The binder covers one side of a DUF971 domain-containing protein from Hyphomicrobiales. This surface includes an exposed strand near the target's N-terminus, a second strand with the loop that follows it, and a neighboring patch of aromatic and charged side chains. All structures and effects described here are model-based predictions, and none has been tested by experiment.

The target sequence is MTPLQLTLKPERRTLAITWDGGDISLIPASVLRRRSRDAEVLRASLDGRDENFDNVQVADIEPIGSYGIRLVFSDGHDRGIYPWQYLREIADSLA

The starting binder, a 71-residue minibinder, is QPLSALLFKENGELIIRAVPVEKPLPLPEEVIERGKSKDPDNYGARLAYRMKKEGKPPEPEFMVKEIRKVN

Here is the predicted structure of the unmutated complex.
Amino acid sequence: MTPLQLTLKPERRTLAITWDGGDISLIPASVLRRRSRDAEVLRASLDGRDENFDNVQVADIEPIGSYGIRLVFSDGHDRGIYPWQYLREIADSLA
Amino acid sequence: QPLSALLFKENGELIIRAVPVEKPLPLPEEVIERGKSKDPDNYGARLAYRMKKEGKPPEPEFMVKEIRKVN
């Protein structure tokens, strides 16, 4: 499934995705930031970090070929890559 | 390029629209190398690399044909 359009709301806290079937998904930036890492690998190396991303914003969006997007977050995290199928998976997990 | 227009609307929204291409653009080499890493920050890159290895296109050709028909 491939998105037709991605819209970053004015507050930069919500990514809206219009899919080819007309569905619209709304994904909070906090969720995207939390899902930028493999939770199982991170948990194995976790040293007690607080993962409160409630105030994070998306600062920038960069296309990654035809595969997805890279997001830059307001906390400086800039390595998050989201293939289209992963974005769909994240969106579905919120329903 | 799948994304050819980036519109900044008056209400502060940032919009990226899909643009039709004849074939999927390749993953950048940087992303491929990160996709081989176990670094937690490379999770998305690993997913993209797995999709590439499995031969699954990240963007269906159907979407490209639909957009071109409008033109």

The binder's first strand pairs with the target backbone at Leu4, Leu6 and Leu8, while its loops and helices reach over the adjoining surface. Each design is made from the best design so far and compared with it.

The first design is L27Q/E59A. Both positions lie in binder loops: Leu27 rests against target Tyr67, and Glu59 has no lasting contact. If these replacements are made, binding to the target is predicted to be far poorer. No reliable bound structure emerges. A polar glutamine may be a poor partner for the tyrosine ring, but the effects of the two replacements cannot be separated.

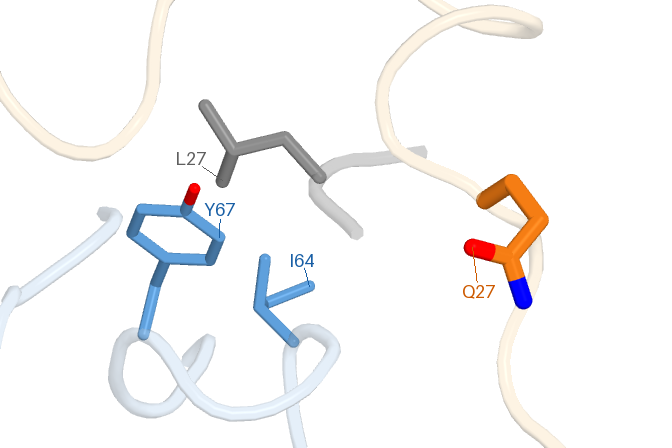
L27Q, overlaid on the earlier design's pose near target Ile64 and Tyr67, with the old side chain gray, the new one orange and target residues blue. Here and below, any dashes link polar atoms that lie close in one sampled model; a bond that most other predictions lack is treated as absent in the text.

In D41E/E59P, the first replacement lengthens loop residue Asp41, which forms a salt bridge with target Arg37 and touches Arg79. The variant is predicted to bind about as well as the starting design. Glu41 touches Arg37 and bridges to Arg79 instead, so one ion pair appears to stand in for another. Pro59 makes no steady contact.

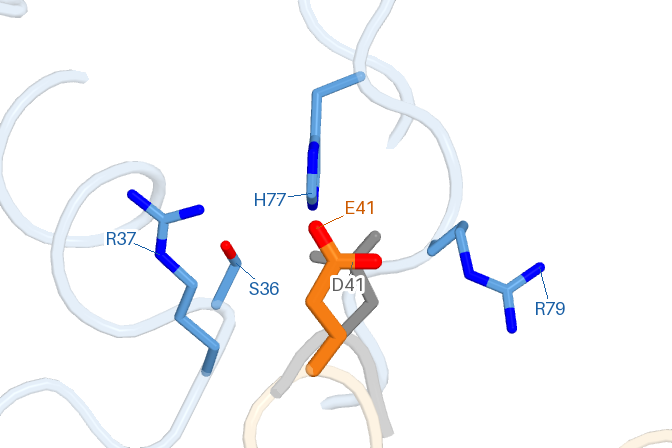
D41E beside target Arg37 and Arg79.

P2N/E59P alters two binder loop residues, neither in regular contact with the target. If these replacements are introduced, binding is expected to stay about the same. The new residues also stay clear of the target, which probably explains the result.

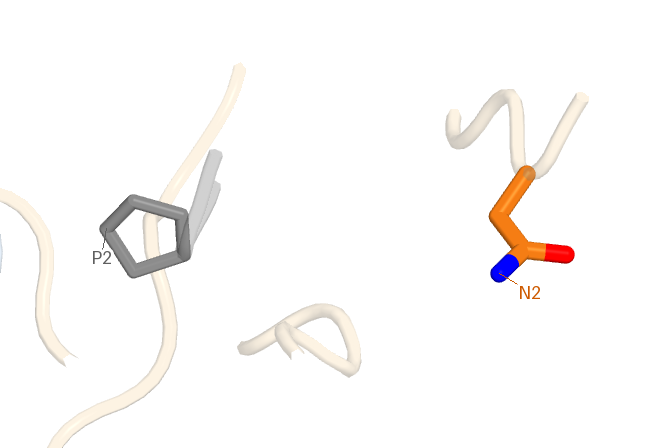
P2N, with the old binder overlaid on the new pose and no target residue close enough to draw.

G12N/P28E replaces Gly12, which grazes target Leu8, Lys9 and Pro10 from the binder's first strand, and loop residue Pro28, which lies against target Ile64. Predicted binding is poorer, and the variant cannot be placed on the target with confidence. Trading a rigid, nonpolar proline for a charge beside isoleucine is a plausible cause, although Asn12 may contribute.

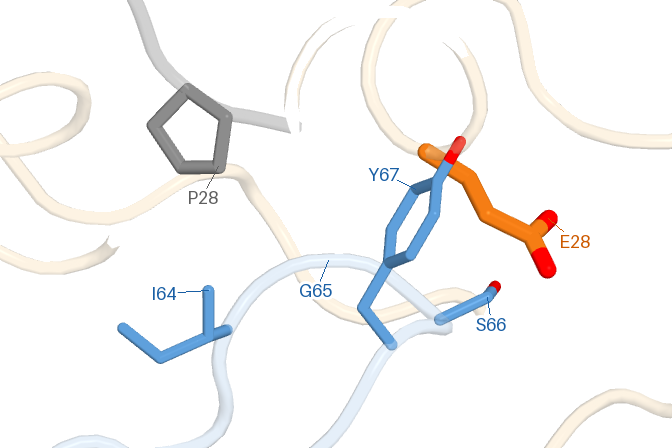
P28E, overlaid on the earlier design's pose near target Ile64 and Tyr67.

In the binder's second helix, Arg34 hydrogen-bonds to the backbone of target Arg79, bringing two positive charges close. Binder loop residue Pro58 touches target Ser66, Tyr67 and Trp84. The R34L/P58F variant is predicted to be as good a binder as the starting design. Leu34 still touches Arg79, and Phe58 meets only Trp84. Binder Glu30 gains a salt bridge to target Arg70 while binder Glu13 loses one to Lys9, so gains and losses may cancel.

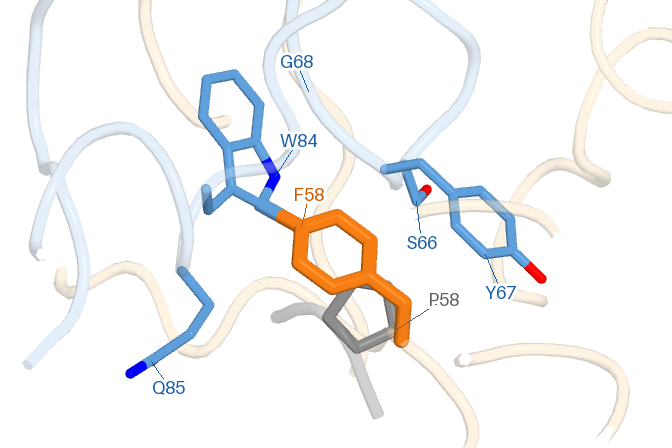
P58F near target Ser66, Tyr67 and Trp84.

I15V/L47I changes Ile15, a strand residue against target Gln5, and Leu47, which meets target Tyr86 from the third helix. With these replacements, binding is expected to change little. Val15 touches Gln5 and Thr7, and Ile47 touches Pro83 and Tyr86, though binder Ala18 loses its packing against Leu4. Both replacements preserve nonpolar character, which seems sufficient.

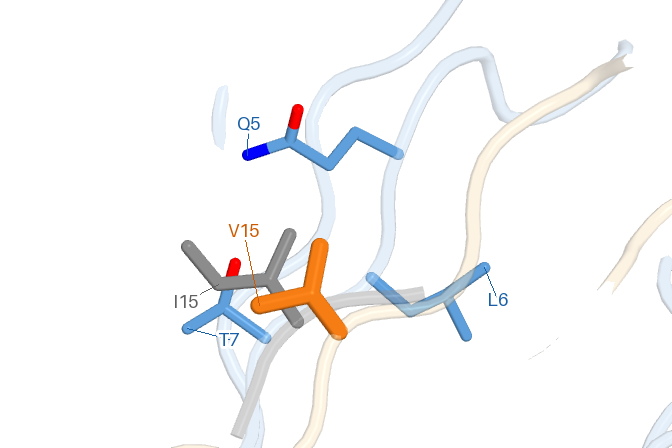
I15V beside target Gln5 and Thr7.

M51L/P58G removes Pro58 and replaces Met51, a third-helix residue that only brushes target Pro83 and Gln85. Predicted binding is comparable. Gly58 gives up most of the proline's contact and the Glu13 bridge to target Lys9 disappears, but Leu51 reaches target Tyr67, perhaps compensating.

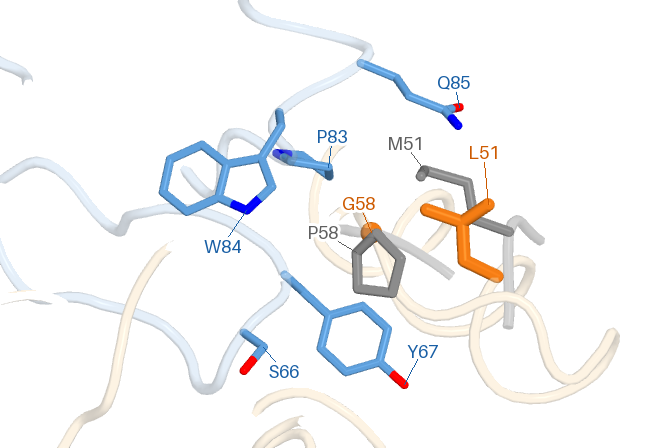
M51L and P58G near target Tyr67, Pro83 and Trp84.

N11F/A18V enlarges loop residue Asn11, which skims target Pro10, and strand residue Ala18, which packs and pairs with target Leu4. This variant is also modelled to bind as well as the starting design. Phe11 remains peripheral, while Val18 keeps the backbone bond and adds contacts with Pro3 and Trp84. Extra contact evidently need not bring a predicted gain.

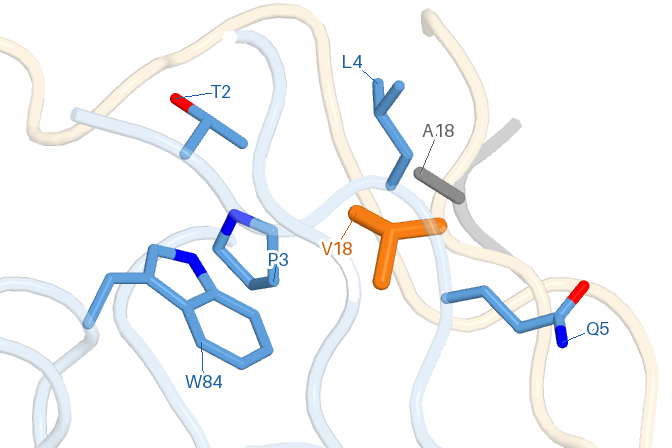
A18V among target Pro3, Leu4 and Trp84.

G12T/I16L makes two replacements in the first strand. Gly12 has only glancing contacts, whereas Ile16 pairs with the backbone of target Leu6 and touches Ile61. If both are introduced, binding is predicted to improve, and this becomes the best design so far. Thr12 hydrogen-bonds to target Arg12. Leu16 keeps the backbone pairing and packs against Leu6, Ile61 and Pro63, suggesting a better fit to this nonpolar patch. Binder Glu61 and Met63 also gain contacts. Either replacement, or both, could be responsible.

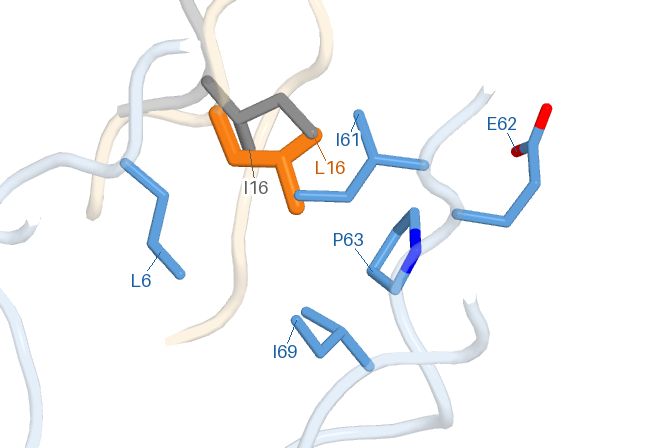
I16L among target Leu6, Ile61 and Pro63.

L47H, made on this new background, replaces the leucine against target Tyr86. Binding is predicted to be far poorer. His47 touches Pro83 and Gln85 but not Tyr86, and binder Pro40 and Arg46 lose their bonds to target Asp38. The more polar histidine probably fails to hold this helix against the aromatic ring as leucine and isoleucine do.

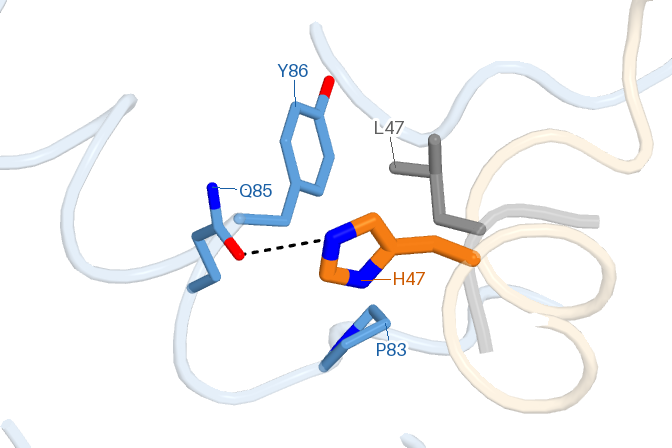
L47H near target Pro83, Gln85 and Tyr86.

E59P now appears alone. In the best design so far, Glu59 touches target Thr2 and lies near the like charge of target Asp20. The variant is predicted to be a better binder and is carried forward. Pro59 keeps the Thr2 contact without the repulsion, and may stiffen the loop. The earlier pairs containing E59P may have shown no gain because Glu59 was not then engaged with the target.

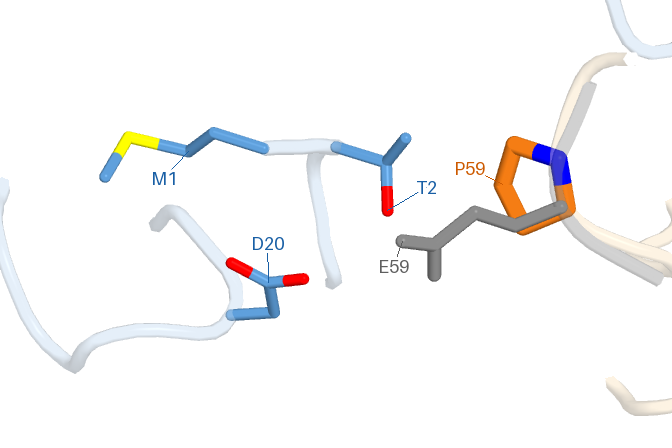
E59P near target Thr2 and Asp20.

E29A removes a charge from the second helix, at a position with no persistent target contact. If it is introduced, binding is expected to stay about the same. Ala29 likewise makes no contact, and the loss of packing by binder Leu3 and Met63 seems to cost little.

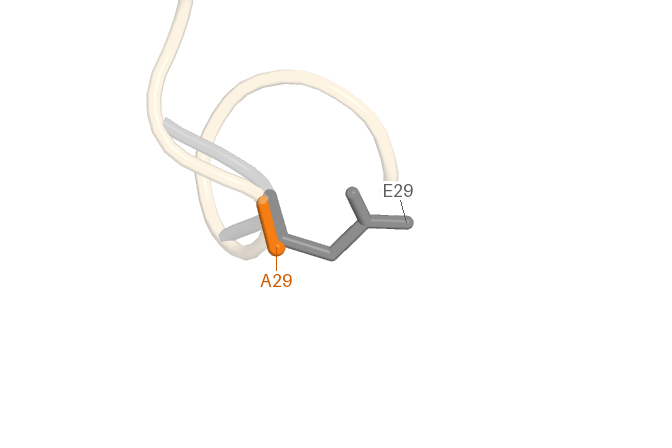
E29A, with no target residue close enough to draw.

Y43V shrinks a third-helix residue that lies against target Arg37, Asp38 and Tyr86. Predicted binding is comparable. Valine reaches the same three residues, suggesting that neither the ring nor its hydroxyl is required.

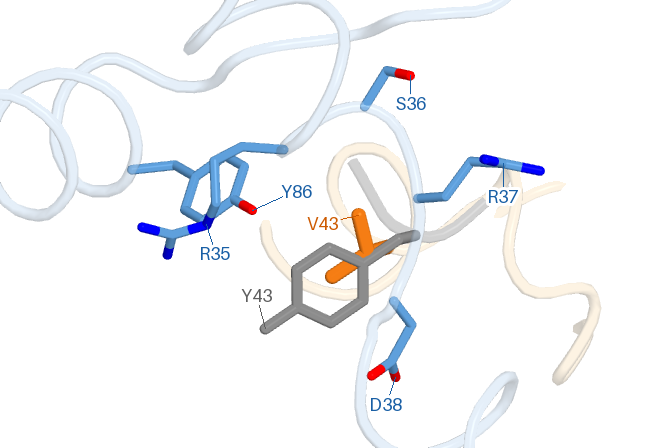
Y43V beside target Arg37, Asp38 and Tyr86.

E61V/F62R alters the binder's second strand, where Glu61 hydrogen-bonds through its backbone to target Ser66 and Phe62 has no steady contact. The variant is predicted to be a far better binder and becomes the best design so far. Val61 keeps the backbone bond, and Arg62 stays out of contact. Elsewhere, binder Leu14 gains packing against target Asp60, while several other contacts are lost. The contacts do not explain so large a gain. Valine's preference for strands might help, but neither replacement is tested alone.

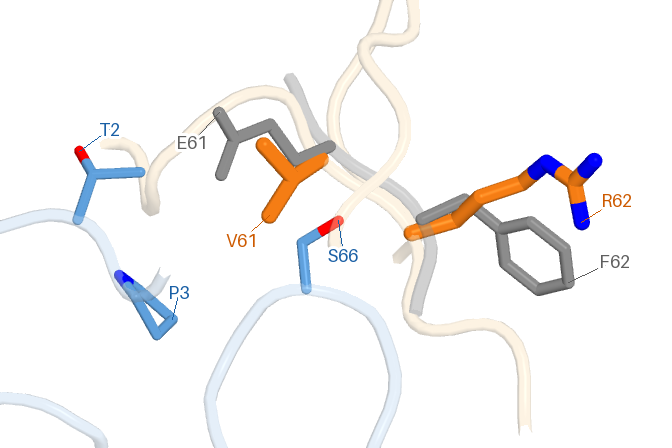
E61V and F62R near target Thr2, Pro3 and Ser66.

D41N/V61A neutralizes the aspartate that bridges to target Arg37 and trims the valine whose backbone bonds to Ser66. With these replacements, binding is expected to weaken. Asn41 offers Arg37 a hydrogen bond in place of the ion pair, and Ala61 retains the backbone bond. Binder Leu7, Phe8 and Glu13 lose interactions as well. The missing charge, a less stable strand, or both may be to blame.

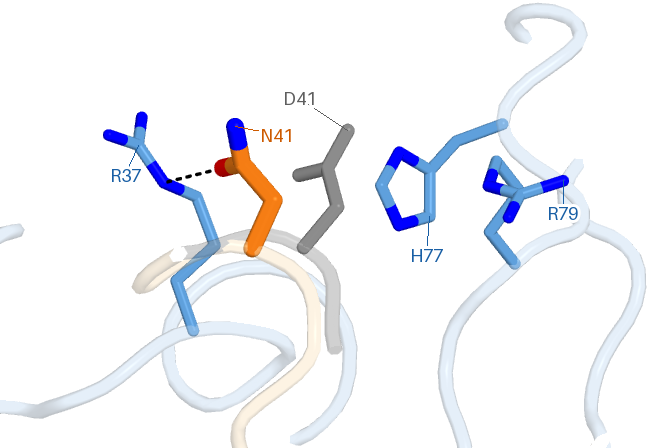
D41N beside target Arg37 and Arg79.

G44L adds a side chain in the third helix, where Gly44 lightly touches target Ile81 and Pro83. Binding is predicted to be far poorer. Leu44 contacts Ser36, Arg37, Ile81 and Tyr86, but the salt bridges from binder Asp41 and Glu13 are lost, and Asp41 ends up near the like charge of target Asp38. The leucine probably acts as a wedge where the helix needs to lie close.

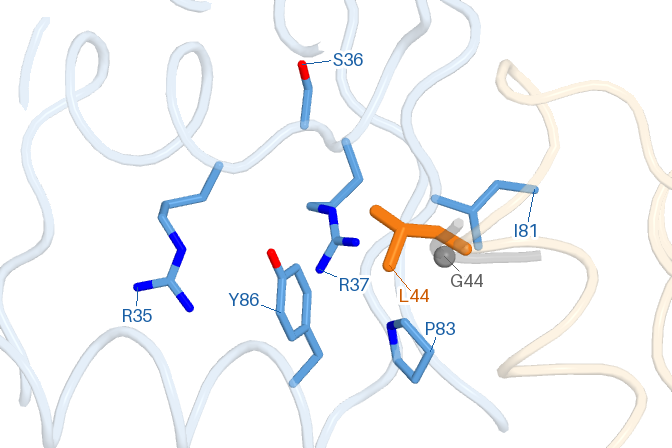
G44L among target Ser36, Arg37, Ile81 and Tyr86.

L47Y again replaces the leucine against target Tyr86. The variant is predicted to bind as well as the best design so far, which is retained. Tyr47 keeps the Tyr86 contact, touches Pro83 and hydrogen-bonds to Gln85 and Glu89, while binder Met51 loses contact with Tyr67. Maintaining the Tyr86 contact may be what separates tyrosine, leucine and isoleucine from histidine.

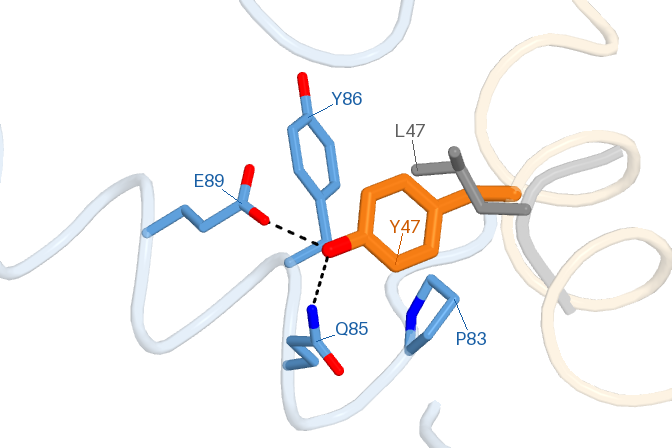
L47Y among target Pro83, Gln85, Tyr86 and Glu89.

The best design overall carries G12T/I16L/E59P/E61V/F62R. It is predicted to bind far better than the starting design, and its interface is modelled with confidence.

Its sequence is QPLSALLFKENTELILRAVPVEKPLPLPEEVIERGKSKDPDNYGARLAYRMKKEGKPPPPVRMVKEIRKVN

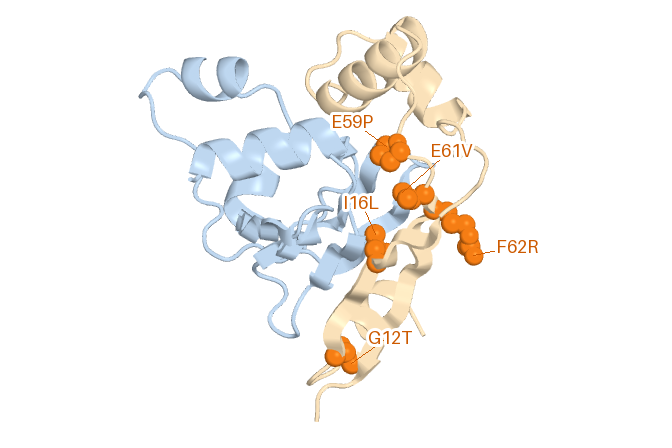
The whole final complex, with the target pale blue, the binder pale orange and the side chains that differ from the start as orange spheres.

Against this target, the predictions favor a binder whose residues 14, 16 and 18 pair with the backbone of target Leu8, Leu6 and Leu4. Leucine at binder position 16 suits the patch formed by Leu6, Ile61 and Pro63, and threonine at 12 supplies hydrogen bonds to target Arg12. Nonpolar residues at binder positions 27 and 28 cover Tyr67 and Ile64, and an acidic residue at 41 complements Arg37 or Arg79. Position 47 needs a largely nonpolar side chain that reaches Tyr86, and glycine at 44 appears to let the helix sit close. Proline at 59 is favored, as is valine at 61 together with arginine at 62. Binder positions 15, 29, 43 and 58 tolerate the replacements tried.

The predictions argue against bulk at position 44, histidine at 47 and a negative charge near target Asp20. Less certainly, because these replacements come in pairs, they also disfavor polar residues at 27 and 28 and the loss of the charge at 41.